Biochemist: A phenylalanine sits in a loop beside the strands of our target, elongation factor 1-beta from Thermoprotei. The target sequence is: MVAMGRVVAIVRVLPEDVETPPERIIDAIKRSLPPETYEVLKTRVEPVAFGINAVYVWIAMPEDIEGGTSDLERRLTEAPGVSQIDVVSVSRLIE

The starting minibinder, of 86 residues, is: SDLPVRYPRQLFRLAAAQLLKDLRRMKREGASPEAIRRQIEAFARAWERIVREEIEFYGEDFARRTRALREAQKRRLKEQIRRVLA

In silico complex, binder last:
């Protein structure tokens, strides 16, 4: 079977509220992504400043998905507790 | 597409809100003008570092495209600070 390759998108996510625990945001993101399309590979909580934590998420997705990261970005922005996301990088998944 | 408007507007909003909250508390508690000034200056320094790091990450073209937004945010915060300290 020939399968299309995958890419890993690294996304930085900012909370809507400083008081929202990063773990709750991670859970919301995982629930917001259809598992048949997106796989969360890794997460990292990074203190930025002023008591604010950014969440970095590594997400595998099909290389050939229509619109690139547009659907991913929309779903992440709509996740509860998320106020802004930035796609940091997209690179081929090496297996 | 709208990368200039995607500059971390929400990060600034969260940080500014925290500063204003702290300044209201300090004024209510009778903090000296010098302590208040130090708090504002520490915020300004920390924010400048964050902006510099974001510009290094996204490059000079992004920095140029977001300059007006960053200046507008700074002006609004200064006005909000004045109102809190009045």

Structural biologist: That design has no reliably modelled position on the target. All structures and outcomes here come from computation, not measurement.

Biochemist: Tell me plainly whether Arg6 to Leu, in the binder's first helix, helps or harms binding.

Structural biologist: Arg6 has no dependable contacts to lose, yet the replacement is predicted to harm. The variant also lacks a clear placement, so contacts offer no explanation.

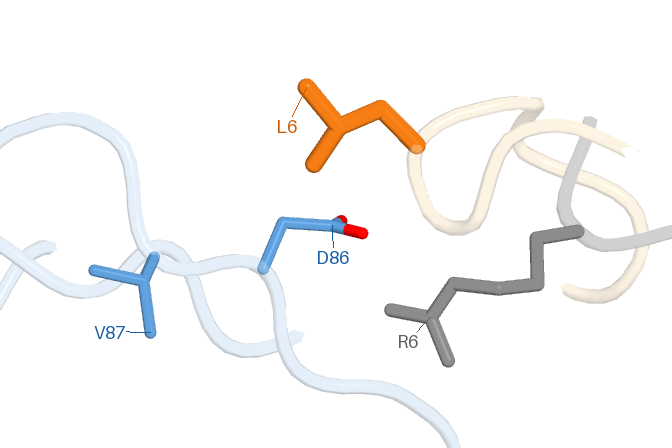
Arg6 to Leu near target Asp86 and Val87, with the old side chain gray, the new orange and the target blue. Dashes in these pictures mark polar contacts in a single prediction; only those that persist from model to model count as bonds in the text.

Biochemist: What is the expected outcome of Tyr7 to Thr, next door?

Structural biologist: Tyr7's partners are equally uncertain. Binding is expected to diminish, again without a trustworthy structure to say why. The start remains the running best.

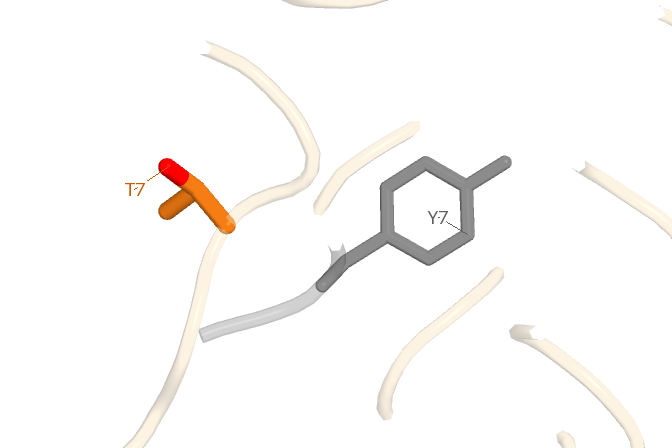
Tyr7 to Thr, with no target residue close enough to draw.

Biochemist: What happens with Arg6 to Asn plus Phe43 to Met, in the second helix?

Structural biologist: Predicted binding improves, making this the running best. The binder now has a defined position: Asn6 grazes target Gln84, while Met43 makes no lasting contact. This variant alone cannot apportion the credit.

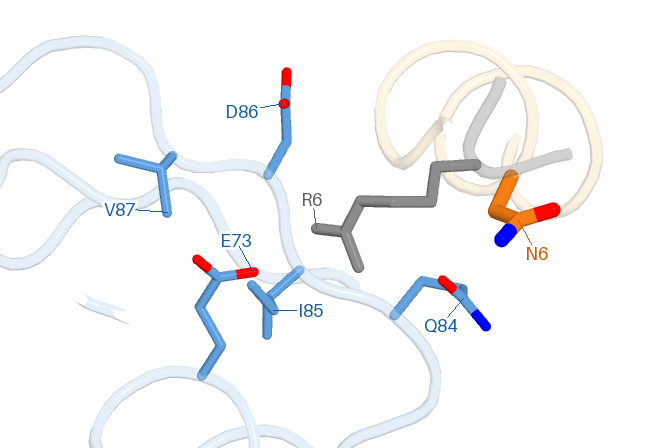
Arg6 to Asn near target Glu73, Gln84 and Asp86.

Biochemist: Which way does affinity shift with Leu19 to Trp, Asp22 to Tyr, Phe57 to Tyr and Tyr58 to Asp?

Structural biologist: The first two have no steady partners, but Phe57 rests on target Val88, and Tyr58 hydrogen-bonds to target Arg12 and Asp86. Predicted affinity drops sharply, and the placement becomes uncertain. An aspartate at 58 probably falls short of those partners and may repel Asp86.

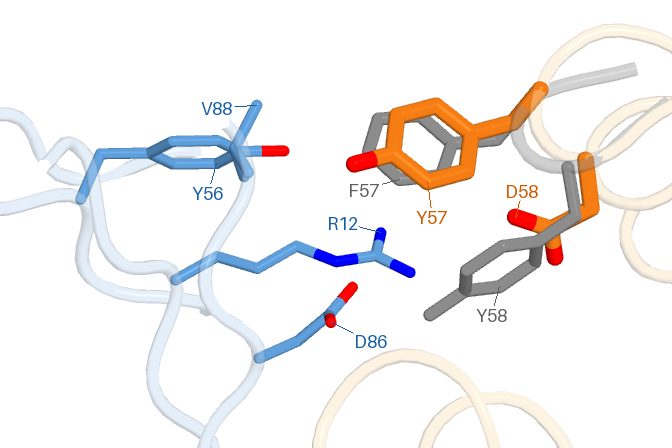
Phe57 to Tyr and Tyr58 to Asp, overlaid on the earlier complex near target Arg12, Asp86 and Val88.

Biochemist: Tighter or looser after Tyr7 to Phe?

Structural biologist: Tyr7 lies across the target's strands, touching Arg12, Val13, Leu14, Gln84, Ile85 and Asp86. Much looser, in the prediction, with no convincing arrangement left. Only the hydroxyl is removed, so I infer that this partly polar patch suits a ring with a polar tip.

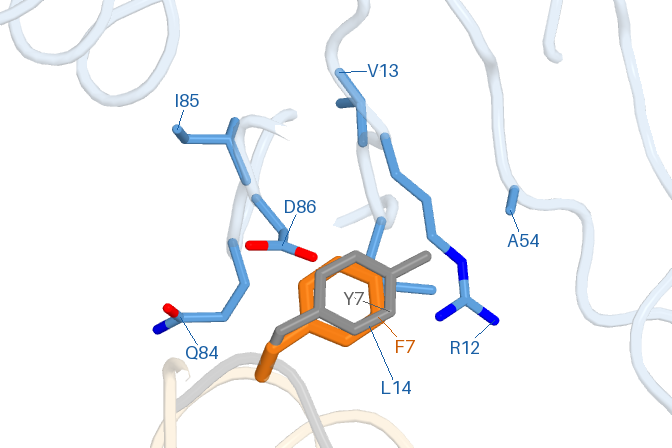
Tyr7 to Phe among target Arg12, Leu14 and Asp86.

Biochemist: Does Gln10 to Ser with Ile50 to Val disrupt association?

Structural biologist: Gln10 sits against target Leu14, Ser83 and Gln84, hydrogen-bonding to Ser83; Ile50 just brushes target Ala49. Yes, modelled association is badly disrupted, leaving no reliable contacts. Both new residues are smaller and less favorable in helices, which may contribute.

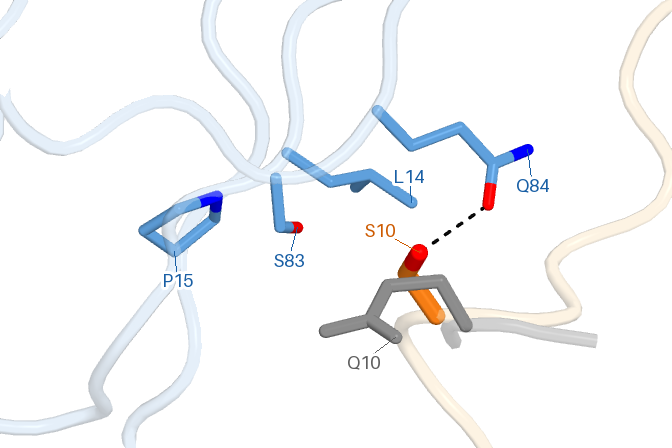
Gln10 to Ser near target Leu14, Ser83 and Gln84.

Biochemist: Does Gln10 to Val, alone, help or harm?

Structural biologist: The same glutamine contacts are at stake, and it harms predicted binding. The binder no longer settles in place. Valine branches close to the backbone, which may suit this helical position poorly.

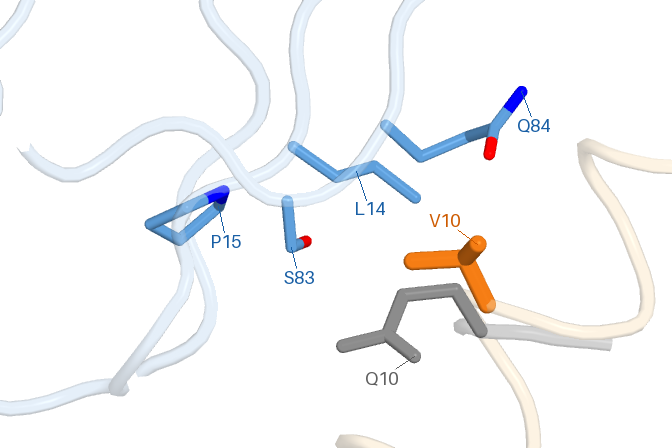
Gln10 to Val near target Leu14, Ser83 and Gln84.

Biochemist: What should I expect from Arg49 to Glu with Tyr58 to Glu?

Structural biologist: Arg49 hydrogen-bonds to the backbone of target Val48, and Tyr58 to target Arg12 and Asp86. Expect greatly diminished binding, without a credible docking. Glutamate cannot donate those hydrogen bonds, and again puts negative charge near Asp86, though either replacement could be responsible.

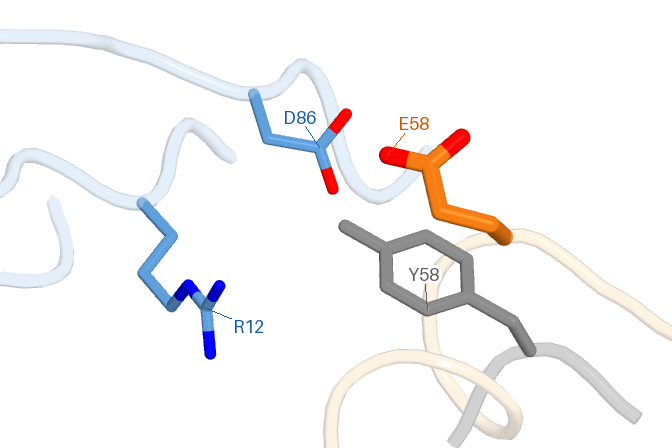
Tyr58 to Glu beside target Arg12 and Asp86.

Biochemist: What happens if we go with Gln10 to Asn, Leu14 to Glu, Ala15 to Leu and Arg49 to Lys?

Structural biologist: Besides the hydrogen bonds from Gln10 and Arg49, this involves binder Leu14, nestled against the target's own Leu14, Pro15 and Ile52, and binder Ala15, which skims that isoleucine. Computed binding gets far weaker, and the interface is undefined. Placing a charge on a hydrophobic patch is one plausible cause.

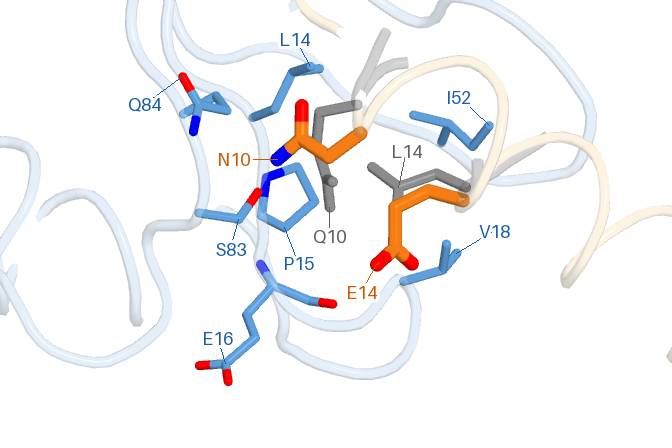
Gln10 to Asn and Leu14 to Glu, overlaid on the earlier complex near target Leu14, Ile52 and Ser83.

Biochemist: Predict the direction for Asp22 to Asn with Glu54 to Trp.

Structural biologist: Asp22 has no regular partner, whereas Glu54 forms a salt bridge with target Arg12. Steeply downward is the prediction, with no secure placement. Trading that charge pair for a bulky neutral ring is the likelier cause, though it isn't isolated.

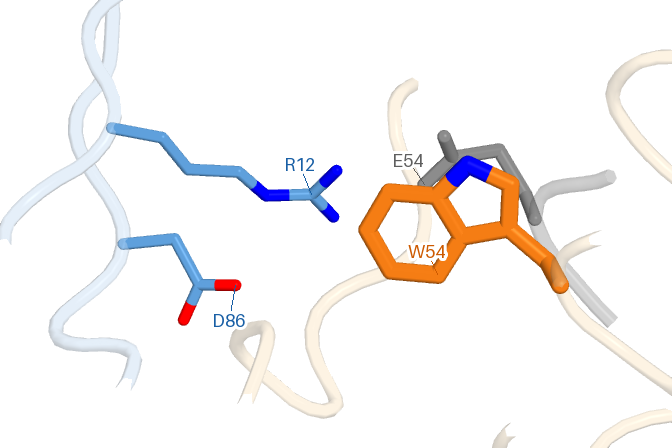
Glu54 to Trp, overlaid on the earlier complex near target Arg12 and Asp86.

Biochemist: Tighter or looser after Gln10 to Met and Phe57 to Asp?

Structural biologist: Gln10 bonds to target Ser83, and Phe57 covers target Val88. Far looser, as modelled, and the new contacts are unclear. Aspartate would make a poor cover for valine, but the methionine may share the blame.

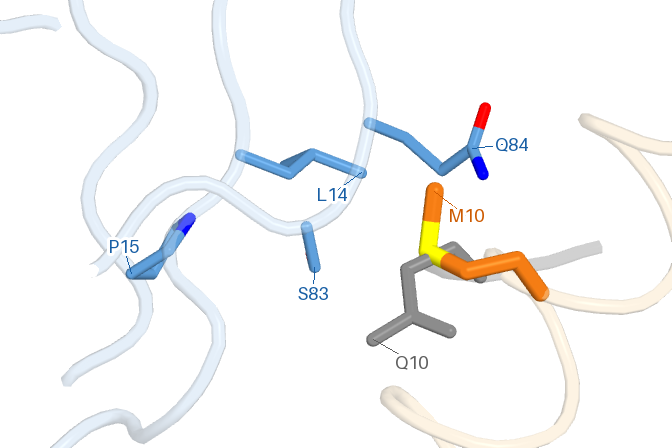
Gln10 to Met, overlaid on the earlier complex near target Ser83 and Gln84.

Biochemist: Does Gln10 to Val with Leu14 to Ile disrupt association?

Structural biologist: Both old residues touch target Leu14. Yes, severe disruption is predicted, with no settled position. The loss exceeds that from valine alone, suggesting that binder position 14 needs leucine's shape as well as its hydrophobicity.

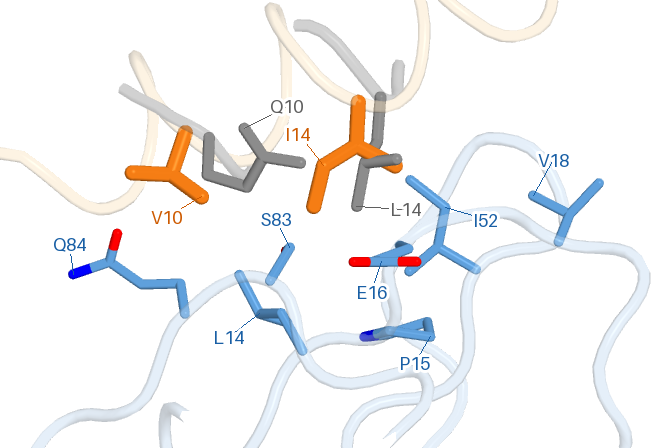
Leu14 to Ile and Gln10 to Val near target Leu14, Pro15 and Ile52.

Biochemist: Plainly, does reverting Met43 to Phe help or harm?

Structural biologist: Met43 holds nothing on the target. The reversal helps predicted binding and becomes the running best. Phe43 meets target Phe50, that loop phenylalanine, as binder Ala15 now does too; the two rings probably pack well together. Only Arg6 to Asn now separates us from the start, so it accounts for the earlier gain.

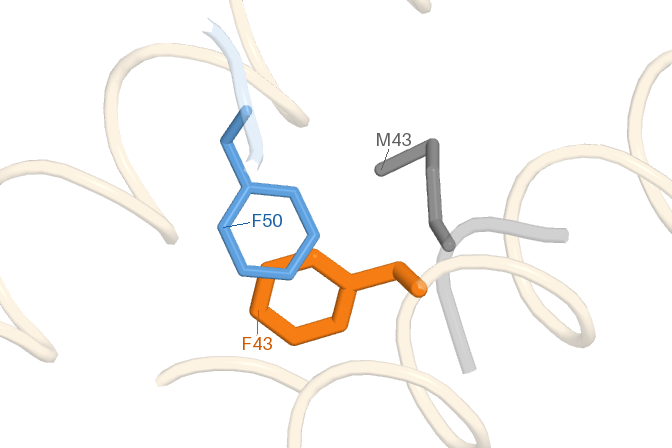
Met43 to Phe beside target Phe50.

Biochemist: What is expected from Gln10 to Ala, Arg37 to Ala, Ala46 to Thr and Glu53 to Lys?

Structural biologist: Gln10 still bonds to target Ser83, Ala46 touches target Phe50, and the others lack steady contacts. Improved binding is expected, and all four enter the running best. Ala10 keeps only target Gln84, Thr46 stays against Phe50, and Ala37 and Lys53 remain unengaged. The Ser83 bond is thus dispensable here. Alanine may steady the first helix, or threonine cover Phe50 better, but neither is isolated.

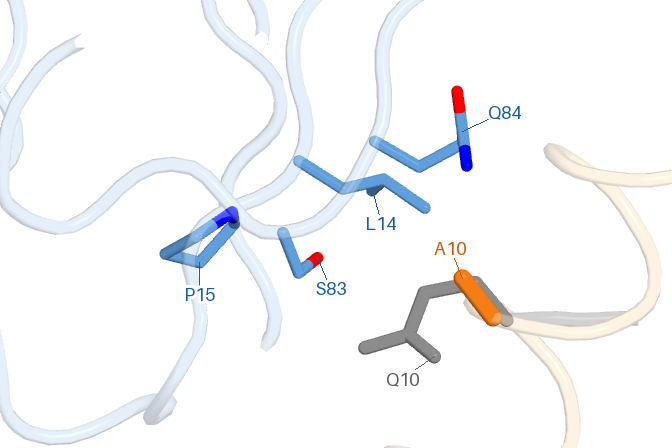
Gln10 to Ala near target Ser83 and Gln84.

Biochemist: Which way does Asn6 to Leu shift affinity?

Structural biologist: Asn6 now leans on target Gln84. Computed affinity falls a long way. Leu6 meets target Asp86 instead, and although binder Tyr7 and Ala10 gain backbone hydrogen bonds with Gln84, Tyr7 loses target Leu14, Ile85 and Asp86. The helix seems to shift, unseating the tyrosine.

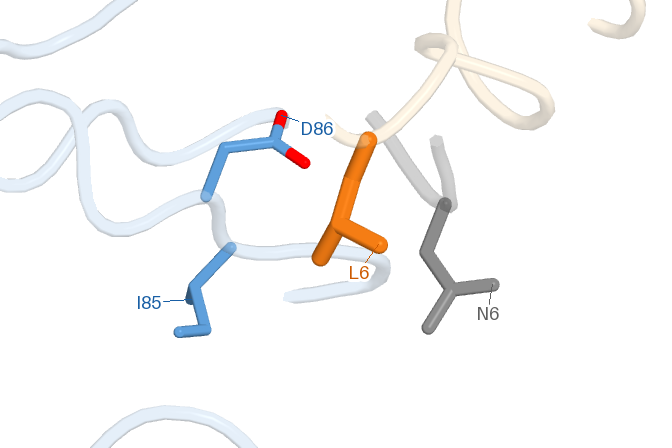
Asn6 to Leu near target Ile85 and Asp86, with the old binder overlaid on the new complex.

Biochemist: Tighter or looser with Tyr7 to Arg, Leu14 to Ile, Arg49 to Met and Tyr58 to Trp?

Structural biologist: Both tyrosines engage target Arg12 and Asp86, binder Leu14 fills the patch around target Ile52, and Arg49 now only grazes target Val48 and Ala49. Much looser is the prediction, with no dependable docking. Probably too many central contacts change together.

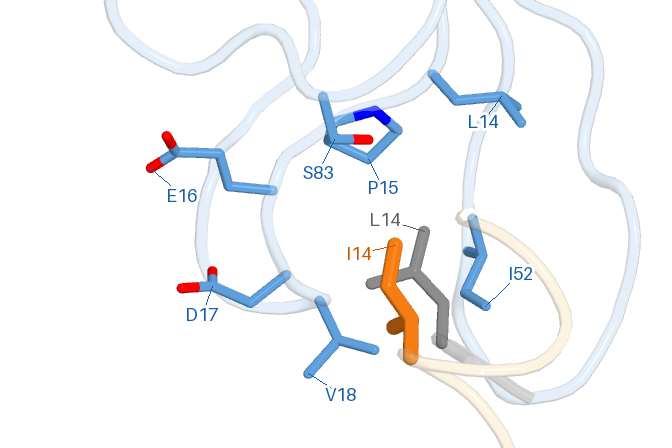
Leu14 to Ile near target Leu14, Pro15, Val18 and Ile52.

Biochemist: Does Asn6 to Leu with Arg38 to Glu disrupt association?

Structural biologist: Asn6 touches target Gln84; Arg38 has no stable partner there. Yes, predicted association suffers heavily, and the binder's position is unresolved. The charge reversal evidently fails to rescue the leucine.

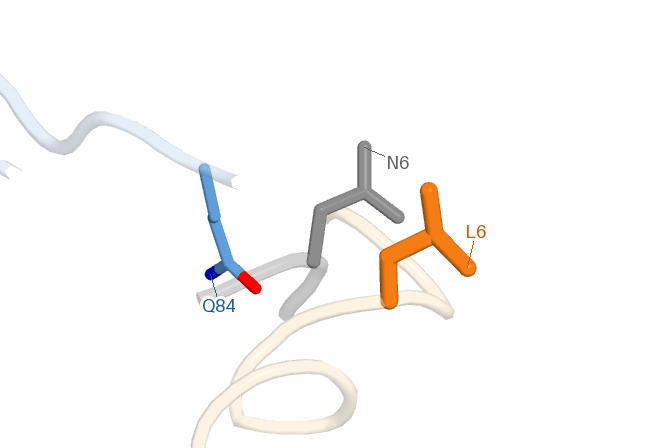
Asn6 to Leu beside target Gln84.

Biochemist: Does Tyr7 to Met help or harm?

Structural biologist: Tyr7 currently contacts target Arg12, Leu14, Ile85 and Asp86. It harms modelled binding. Methionine keeps those partners and adds Gln84, but binder Asn6 leaves Gln84, Glu54 loses its salt bridge, and Phe57 leaves target Val88. A flexible chain may fill the site without holding both helices in register.

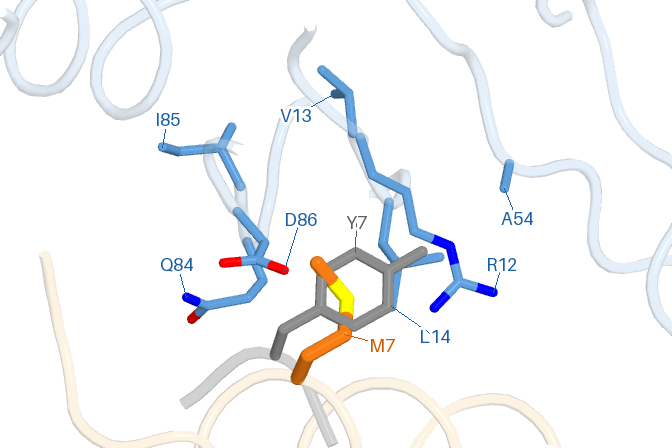
Tyr7 to Met among target Arg12, Leu14, Gln84 and Asp86.

Biochemist: What is the expected outcome of Asn6 to Leu with Pro8 to Leu?

Structural biologist: Asn6 rests on target Gln84, and Pro8 makes no consistent contact. Greatly improved binding is expected, giving a new running best. Leu6 stays on Gln84, and binder Leu3 gains target Glu73, Asp86 and Val87, although Tyr58 loses its bond to target Arg12. Since Leu6 alone fares badly, Pro8 to Leu makes the difference, despite Leu8 having no steady contact itself. Removing proline probably regularizes the helix and lets its beginning lie against the target.

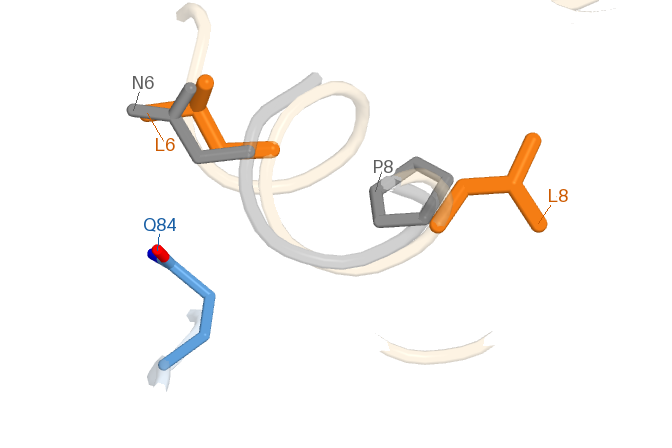
Asn6 to Leu and Pro8 to Leu near target Gln84.

Biochemist: Which design is best overall?

Structural biologist: That one, predicted to bind far better than the start, through a well-defined interface. It carries Arg6 to Leu, Pro8 to Leu, Gln10 to Ala, Arg37 to Ala, Ala46 to Thr and Glu53 to Lys. Its sequence is: SDLPVLYLRALFRLAAAQLLKDLRRMKREGASPEAIARQIEAFARTWERIVRKEIEFYGEDFARRTRALREAQKRRLKEQIRRVLA

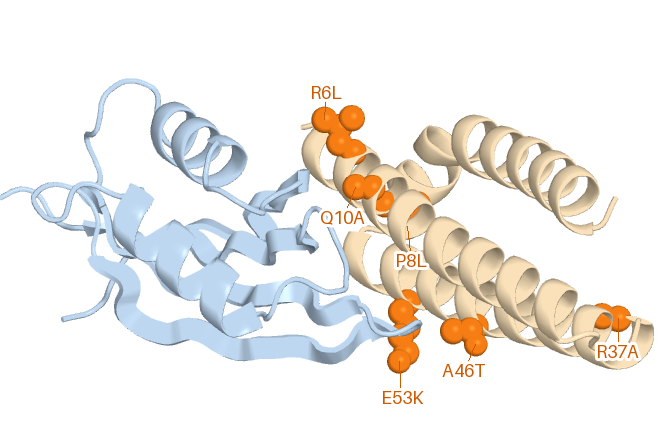
The final complex, with the target pale blue, the binder pale orange and side chains that differ from the start as orange spheres.

Biochemist: So what does this target want from a binder?

Structural biologist: The predictions favor tyrosine at binder position 7, hydroxyl included, across the target's strands, and leucines at 11 and 14 on the hydrophobic patch around target Leu14 and Ile52. They favor an aromatic ring at 43, joining binder Ala15, Gln18 and Thr46 around target Phe50. Binder Glu54 and Lys21 pair with the opposite charges of target Arg12 and Glu19, Phe57 covers target Val88, and Tyr58 hydrogen-bonds to target Asp86. Alanine suffices at 10, and leucine at 6 is favored only alongside Pro8 to Leu, where Leu3 also joins the interface. They argue against valine at 10 and isoleucine at 14 and, less certainly because those replacements come in groups, against acidic residues at 14, 57 or 58 and a bulky neutral one at 54.